A tryptophan, flanked by a methionine and a leucine, marks the helical side of this site on an HTH asnC-type domain-containing protein from Actinomycetes. A strand and the loop that follows it form the other side.

Target sequence: MPPRRRAAAPNASTAPLRDLTDVPAQSPPVPLDDVDRQILVLLSKDSRRSQRALARELGMSAPAVGERIARLERLGVIRGYGIALDWSAAGFPMTVYLTITAVQGYQQRELVEKLALIPELEGLDIVTGAIDMLARLRVRDHLHLRQLLMNHIWQIEGVQRTETMLSLVEIAPKNLVAELLSGPPG

The starting design is a minibinder of 66 residues: SDKETERMMKILEEWLRHVPSMVEKIKKADGEIREEMIKKLIALLEGVAELSEELAERLKEQARRR

In silico complex, binder last:
């Protein structure tokens, strides 16, 4: 029973990366009916809700809710449960976006694997345009950032150059699950 | 050592380039957004000061060896 695990709401935009090699290629759409969407919205607001509480709100039996949740987990629609942190309160107030230009011909998978070993790396995208990758980092301060660049990131053979963008203000994230999945099914 | 000093110069140059952008954004901001931006400028200036001090010492040491 996933809600009994008492994890934070599964907001994919704020979930930490566990292992970049565990992130699959883009999944094909999974058909979601009205009940599936309602379960996801409710869990996004409080993932610690019990299956009984969900069942009462949805007019269903608890086993039926549990079966739906298990299916969503098996199909990978629910990727997991975690907590959402205030990173400033946790001692990592500095958010950095780093553009990365890779050495031409360097194996992309190898570069991704080396970057994934960096603990401060919150997210990594391979992007179109003049640069190759965009990384999001959580660091303590400018000394930490300098040491991370000089001692780790710039030592990676596949990294040709980087550019640093400092986040000045982080606008509060939306509950995207509620925004996108609360509408009529169509 | 000389490459490490060069990397430090590169970081300093990059961080200094952020200062005009931050000042411009602060001038256009108000309320809580402006306050948050000012906190970020203070942190950047403190980081620049620390890096500048360390870099100056390394450059002095290199000049003595010549």

All structures and outcomes here are model predictions, and none has been measured.

At the start, the binder's first helix lays I11 against target R146, M150 and W154, and W15 against target H142, L145 and R146. Its E14 and H18 hydrogen-bond to T164 in the target strand. The second helix meets target H142, R146 and the loop around L168. Each trial is compared with the parent, meaning the best design so far.

Trial 1. R7A with M37V seems to leave predicted affinity intact. On the first helix, alanine still touches target M150 and W154 as the arginine does, although binder E4 loses its contact with M150. On the second, position 37 trades target V169 for L168. Neither long side chain appears essential here, and the parent stays.

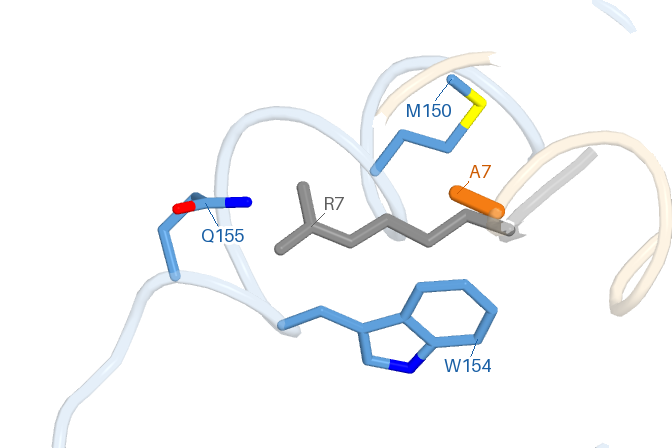
R7A beside target M150, W154 and Q155, with the old side chain in gray, the new one in orange and the target's residues in blue. These views use one predicted model apiece and draw its polar contacts as dashes; the text counts only contacts that most of the models share.

Trial 2. The mutant is E14D, and its computed classification is affinity-reducing. Glutamate rests against target T164 and hydrogen-bonds to both its backbone and its side chain. Aspartate keeps only the side-chain bond. The charge is unchanged, so the likely problem is that a chain one methylene shorter cannot reach the strand's backbone. E14 stays.

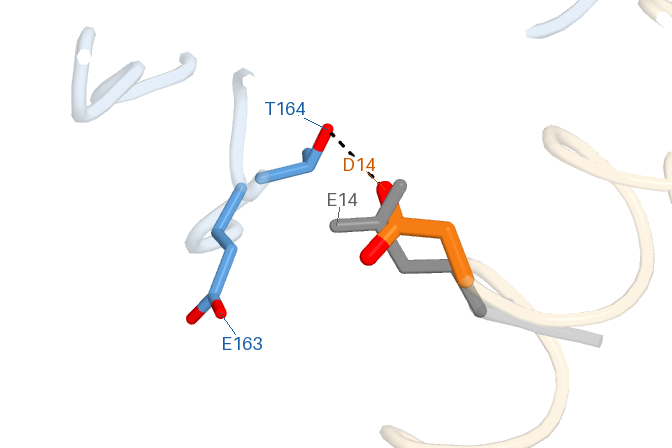
E14D beside target E163 and T164.

Trial 3. With E36I and L44S, the binder is expected to bind about as tightly as the parent. Both swaps are on the second helix. Position 36 touches target V169 either way, while serine replaces leucine's nonpolar contact with target H142 by a hydrogen bond. Binder H18 also settles against target T164. These changes bring no clear net gain, and neither swap is kept.

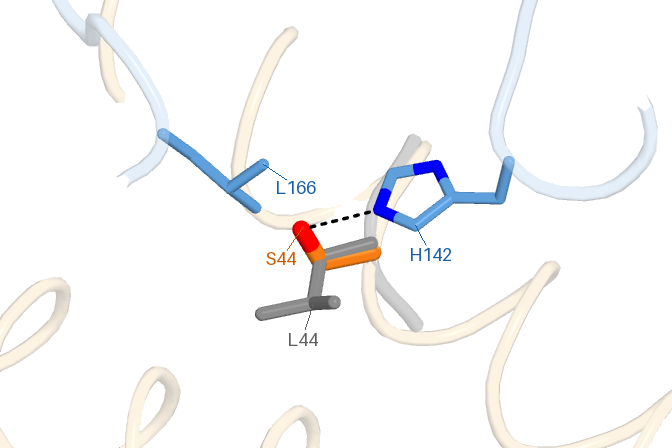
L44S with target H142 and L166.

Trial 4. If the binder is given E14R and E54F, it will likely bind the target far worse. No reliable bound arrangement emerges, so only the old contacts can be read. One swap puts a long cation where glutamate accepts hydrogen bonds from target T164, and the other removes the charge that pairs with target R146. Either could be responsible, and both are dropped.

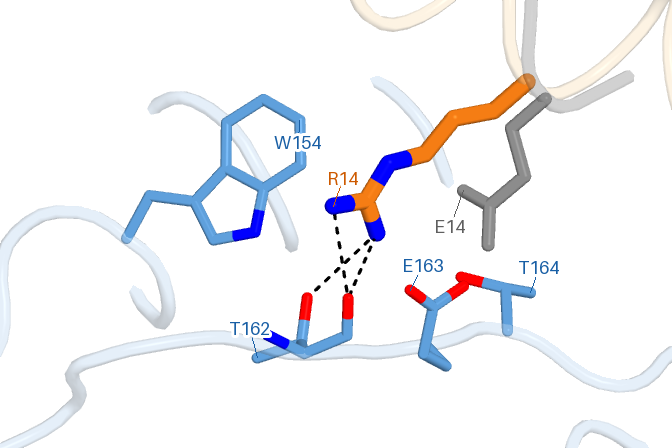
E14R near target W154, T162, E163 and T164.

Trial 5. If A43V is introduced, the predicted verdict for binding is impairment. In the parent, the backbone of this second-helix alanine hydrogen-bonds to target H142. A branched side chain may crowd so close an approach, though the variant's placement is too uncertain to confirm that. Alanine stays.

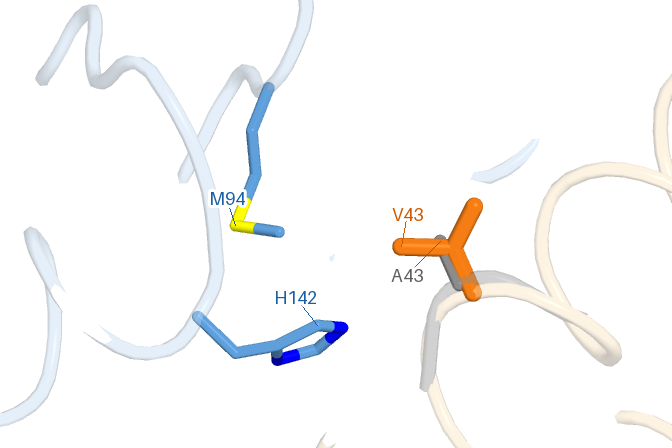
A43V beside target M94 and H142.

Trial 6. E4L with K25V seems to diminish predicted affinity. In the parent, these residues lie toward opposite ends of the first helix, E4 against target M150 and K25 against target L168. The variant cannot be placed with confidence, so the cause is unresolved. More hydrophobic side chains do not automatically suit hydrophobic neighbours, and the parent stands.

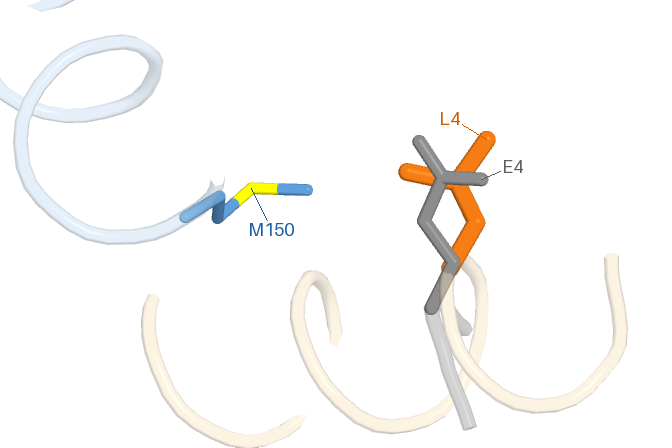
E4L next to target M150.

Trial 7. The mutant carries R7M and I11Y, and is classed as affinity-neutral in the prediction. Methionine preserves the contacts with target M150 and W154. Tyrosine keeps target R146 and W154, gives up M150, adds L145 and L149, and hydrogen-bonds to the backbone and side chain of H142. Meanwhile binder W15 leaves target R146 and picks up L166. Gains and losses may cancel, and the pair is not carried forward.

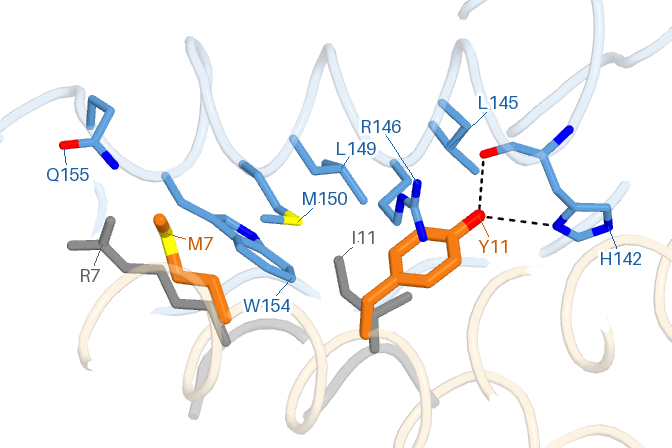
I11Y and R7M among target H142, L145, R146, L149, M150 and W154.

Trial 8. With E14R and A43G, the binder is expected to bind less tightly. The modelled complex is too uncertain to supply new contacts. Arginine probably cannot reproduce glutamate's bonds to target T164, and glycine may loosen the helix where its backbone meets target H142. The two effects cannot be separated, and both swaps are discarded.

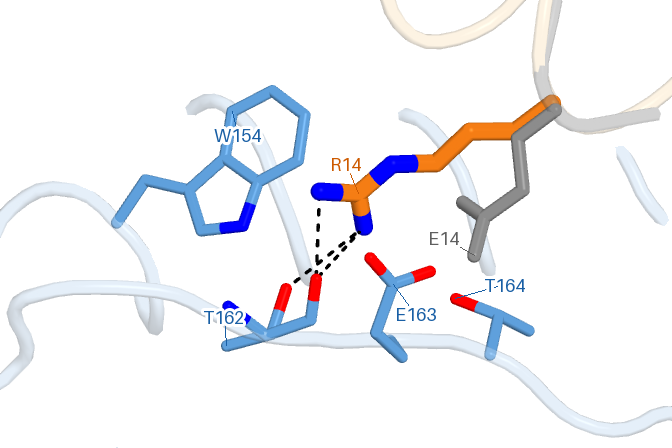
E14R with target W154 and strand residues T162 to T164.

Trial 9. Given K10Y and L44T, the binder is predicted to bind the target better. On the first helix, lysine only grazes target W154, whereas tyrosine lies against it and hydrogen-bonds to the backbone of target T162. Threonine turns leucine's contact with target H142 into a hydrogen bond. Binder I11 also gains target L149, and binder H18 now leans on target T164.

A ring tipped with a hydroxyl plausibly suits a spot between a tryptophan and a strand. Serine makes a similar bond to H142 in trial 3 without a net gain, but neither swap here is tested alone, so the credit belongs to the pair. This design becomes the parent.

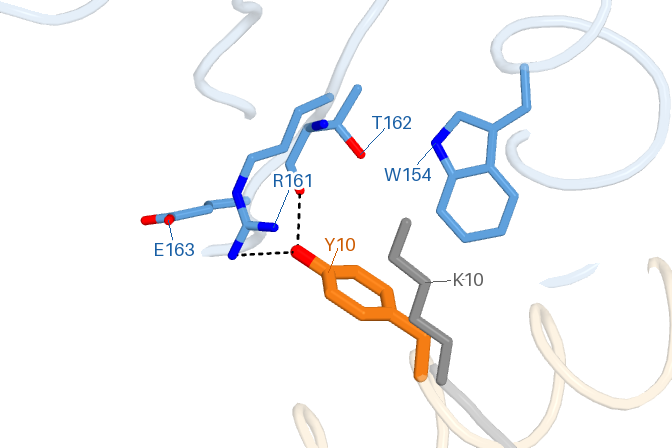
K10Y beside target W154, R161, T162 and E163.

Trial 10. If I11R and T44I are introduced, the computed verdict is severe impairment. The variant has no trustworthy bound position. Arginine would bring a positive charge into the patch that isoleucine covers, among target L149, M150 and W154 and beside the already positive R146. Isoleucine at 44 has no hydroxyl for target H142. Both are plausible costs, and the parent is retained.

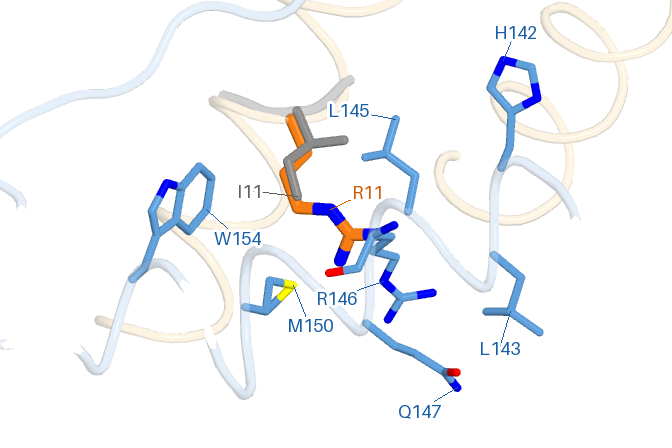
I11R, laid onto the parent's pose, among target residues including H142, R146, M150 and W154.

Trial 11. R7Q seems to enhance predicted affinity. In this parent the arginine touches only target W154, while glutamine touches both W154 and M150. A medium-sized, uncharged side chain may sit more comfortably here. Alanine and methionine reach the same two residues in earlier, neutral pairs, but in that background arginine does too, so there is no contact to recover. Q7 joins the parent.

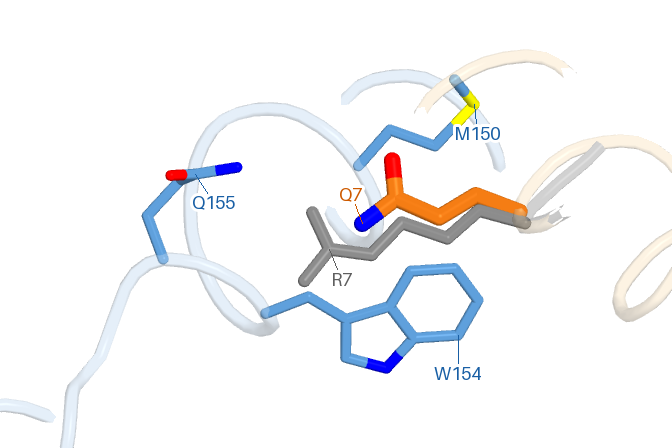
R7Q next to target M150, W154 and Q155.

Trial 12. The mutant combines E36Q and T44I, and its computed classification is strongly affinity-reducing. Position 36 keeps its contact with target V169. Isoleucine touches target H142 but loses the hydrogen bond, and binder H18 no longer rests on target T164. T44I now features in two large losses, which casts suspicion on it, though each time it has a companion swap. Neither change is kept.

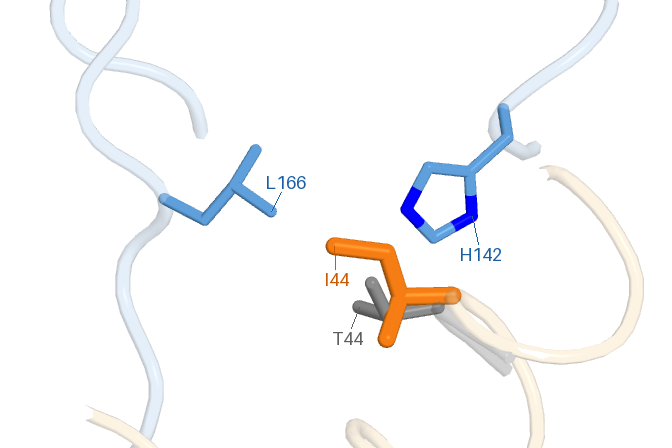
T44I with target H142 and L166.

Trial 13. With L59I, the binder is expected to bind about as tightly as before. This second-helix position makes no persistent contact with the target as either leucine or isoleucine, so a conservative exchange plausibly has little to disturb. The parent keeps L59.

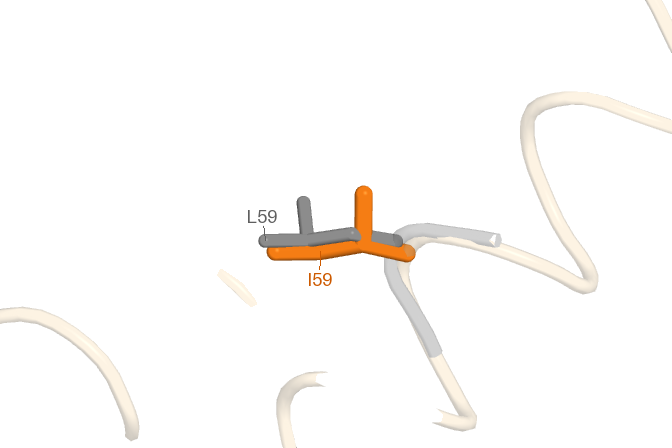
L59I, with no target residue close enough to be drawn.

Trial 14. If the binder is given E14N, the prediction is that it will bind the target far worse. All of glutamate's contacts with target T164 disappear, and asparagine hydrogen-bonds to target E163 instead. Binder R17 gains a salt bridge to E163 and binder W15 gains contact with target L145, but these do not compensate. As with aspartate, the shorter side chain appears unable to hold the T164 backbone. E14 stays.

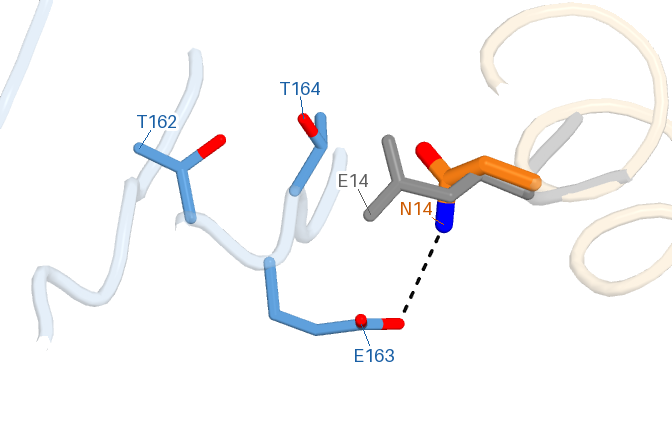
E14N beside target T162, E163 and T164.

Trial 15. If Y10R and I33Y are introduced, the modelled verdict is impairment. Arginine only brushes target W154 and lacks tyrosine's bond to the T162 backbone, and binder I11 loses target L149. On the second helix, Y33 turns a marginal contact with target V169 into packing against V169 and I171. The losses around position 10 probably outweigh that gain, though the swaps are not separated. Both are dropped.

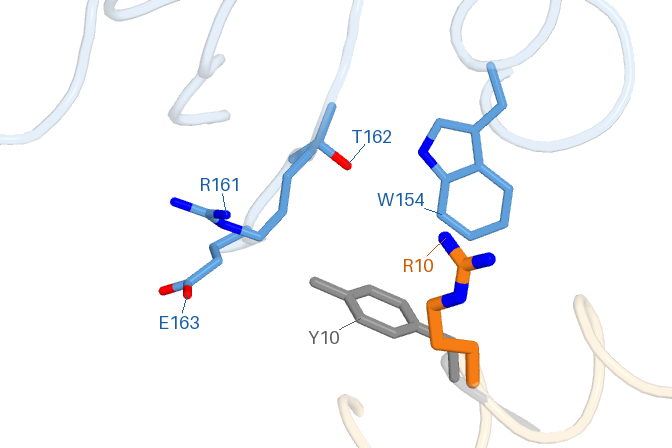
Y10R near target W154, R161, T162 and E163.

Trial 16. G47T seems to diminish predicted affinity. This second-helix glycine scarcely meets target H142. Threonine presses against the histidine, while binder I11 loses its contact with target L149. The added bulk may nudge the binder out of its preferred seating, so the new contact could come at a price. Glycine stays.

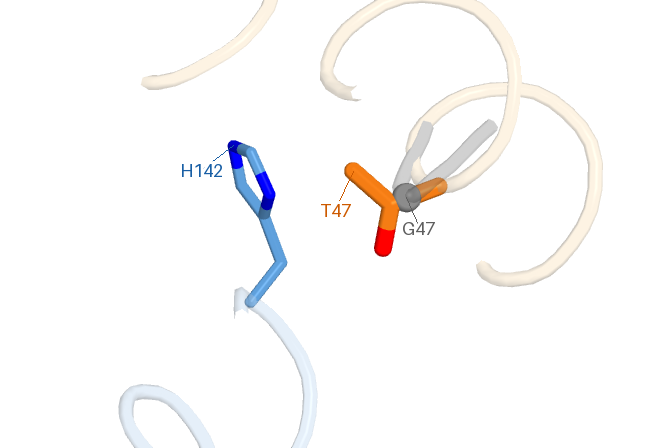
G47T next to target H142.

Trial 17. The mutant carries S21E and E54D, and is classed as affinity-enhancing in the prediction. Position 21, on the first helix, has no lasting target contact before or after. Position 54, on the second, forms a salt bridge with target R146 as either acid. The contacts do not explain the gain or show which swap supplies it. Both pass into the parent.

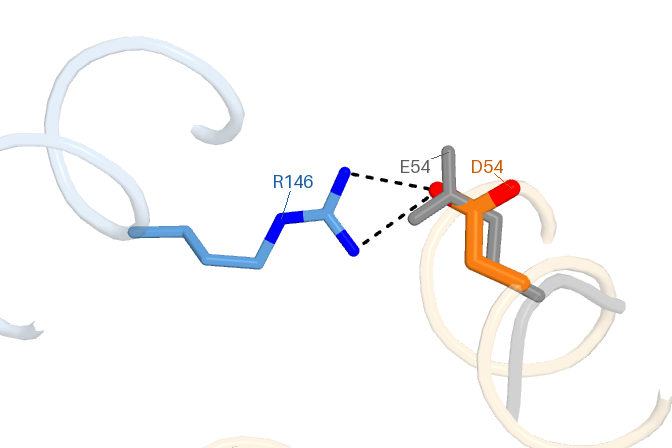
E54D beside target R146.

Trial 18. With Q7F, the binder is expected to bind less tightly. Phenylalanine touches target M150 and W154 just as glutamine does, so the contacts alone give no reason. A rigid ring may fit less well than the small or flexible side chains tried here. Q7 stays.

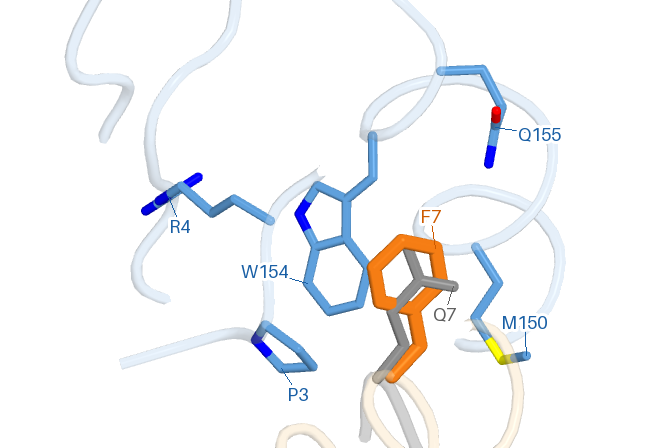
Q7F with target P3, R4, M150, W154 and Q155.

The best design overall is the one from trial 17, which carries R7Q, K10Y, S21E, L44T and E54D. It is predicted to bind far better than the starting design, and its interface is modelled with confidence.

Final sequence: SDKETEQMMYILEEWLRHVPEMVEKIKKADGEIREEMIKKLIATLEGVAELSEDLAERLKEQARRR

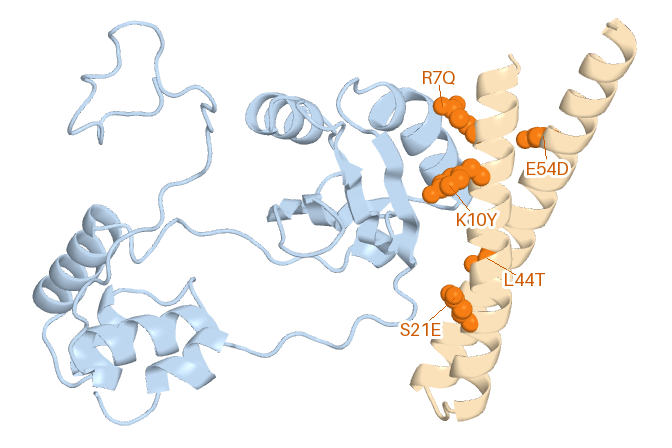
The whole final complex, with the target in pale blue, the binder in pale orange and the side chains that differ from the start as orange spheres.

Against this target, the predictions favor a binder that hydrogen-bonds to the strand's backbone while covering the nonpolar patch beside it. The clearest preference is for glutamate at binder position 14, which reaches both the backbone and the side chain of target T164, supported by binder H18. Tyrosine at 10 links target W154 to the T162 backbone, although its evidence comes from paired swaps. Position 11 suits a hydrophobic residue over target L149, M150 and W154, with tyrosine apparently tolerated, and glutamine does best at 7. Binder W15 covers target H142, L145 and R146, but like H18 it is never varied.

On the second helix, the predictions favor compact residues around target H142, namely alanine at 43, glycine at 47 and, alongside Y10, a hydrogen-bonding threonine at 44. An acid at 54 pairs with target R146, and the favored form is aspartate together with glutamate at 21.

Single swaps argue against shortening the side chain at 14, adding branched bulk at 43 or 47, and placing phenylalanine at 7. With less certainty, paired swaps argue against arginine at 10, 11 or 14, isoleucine at 44, loss of the acid at 54, and E4L combined with K25V. Extra contacts elsewhere are not predicted to make up for losing the hydrogen bonds to the target strand's backbone.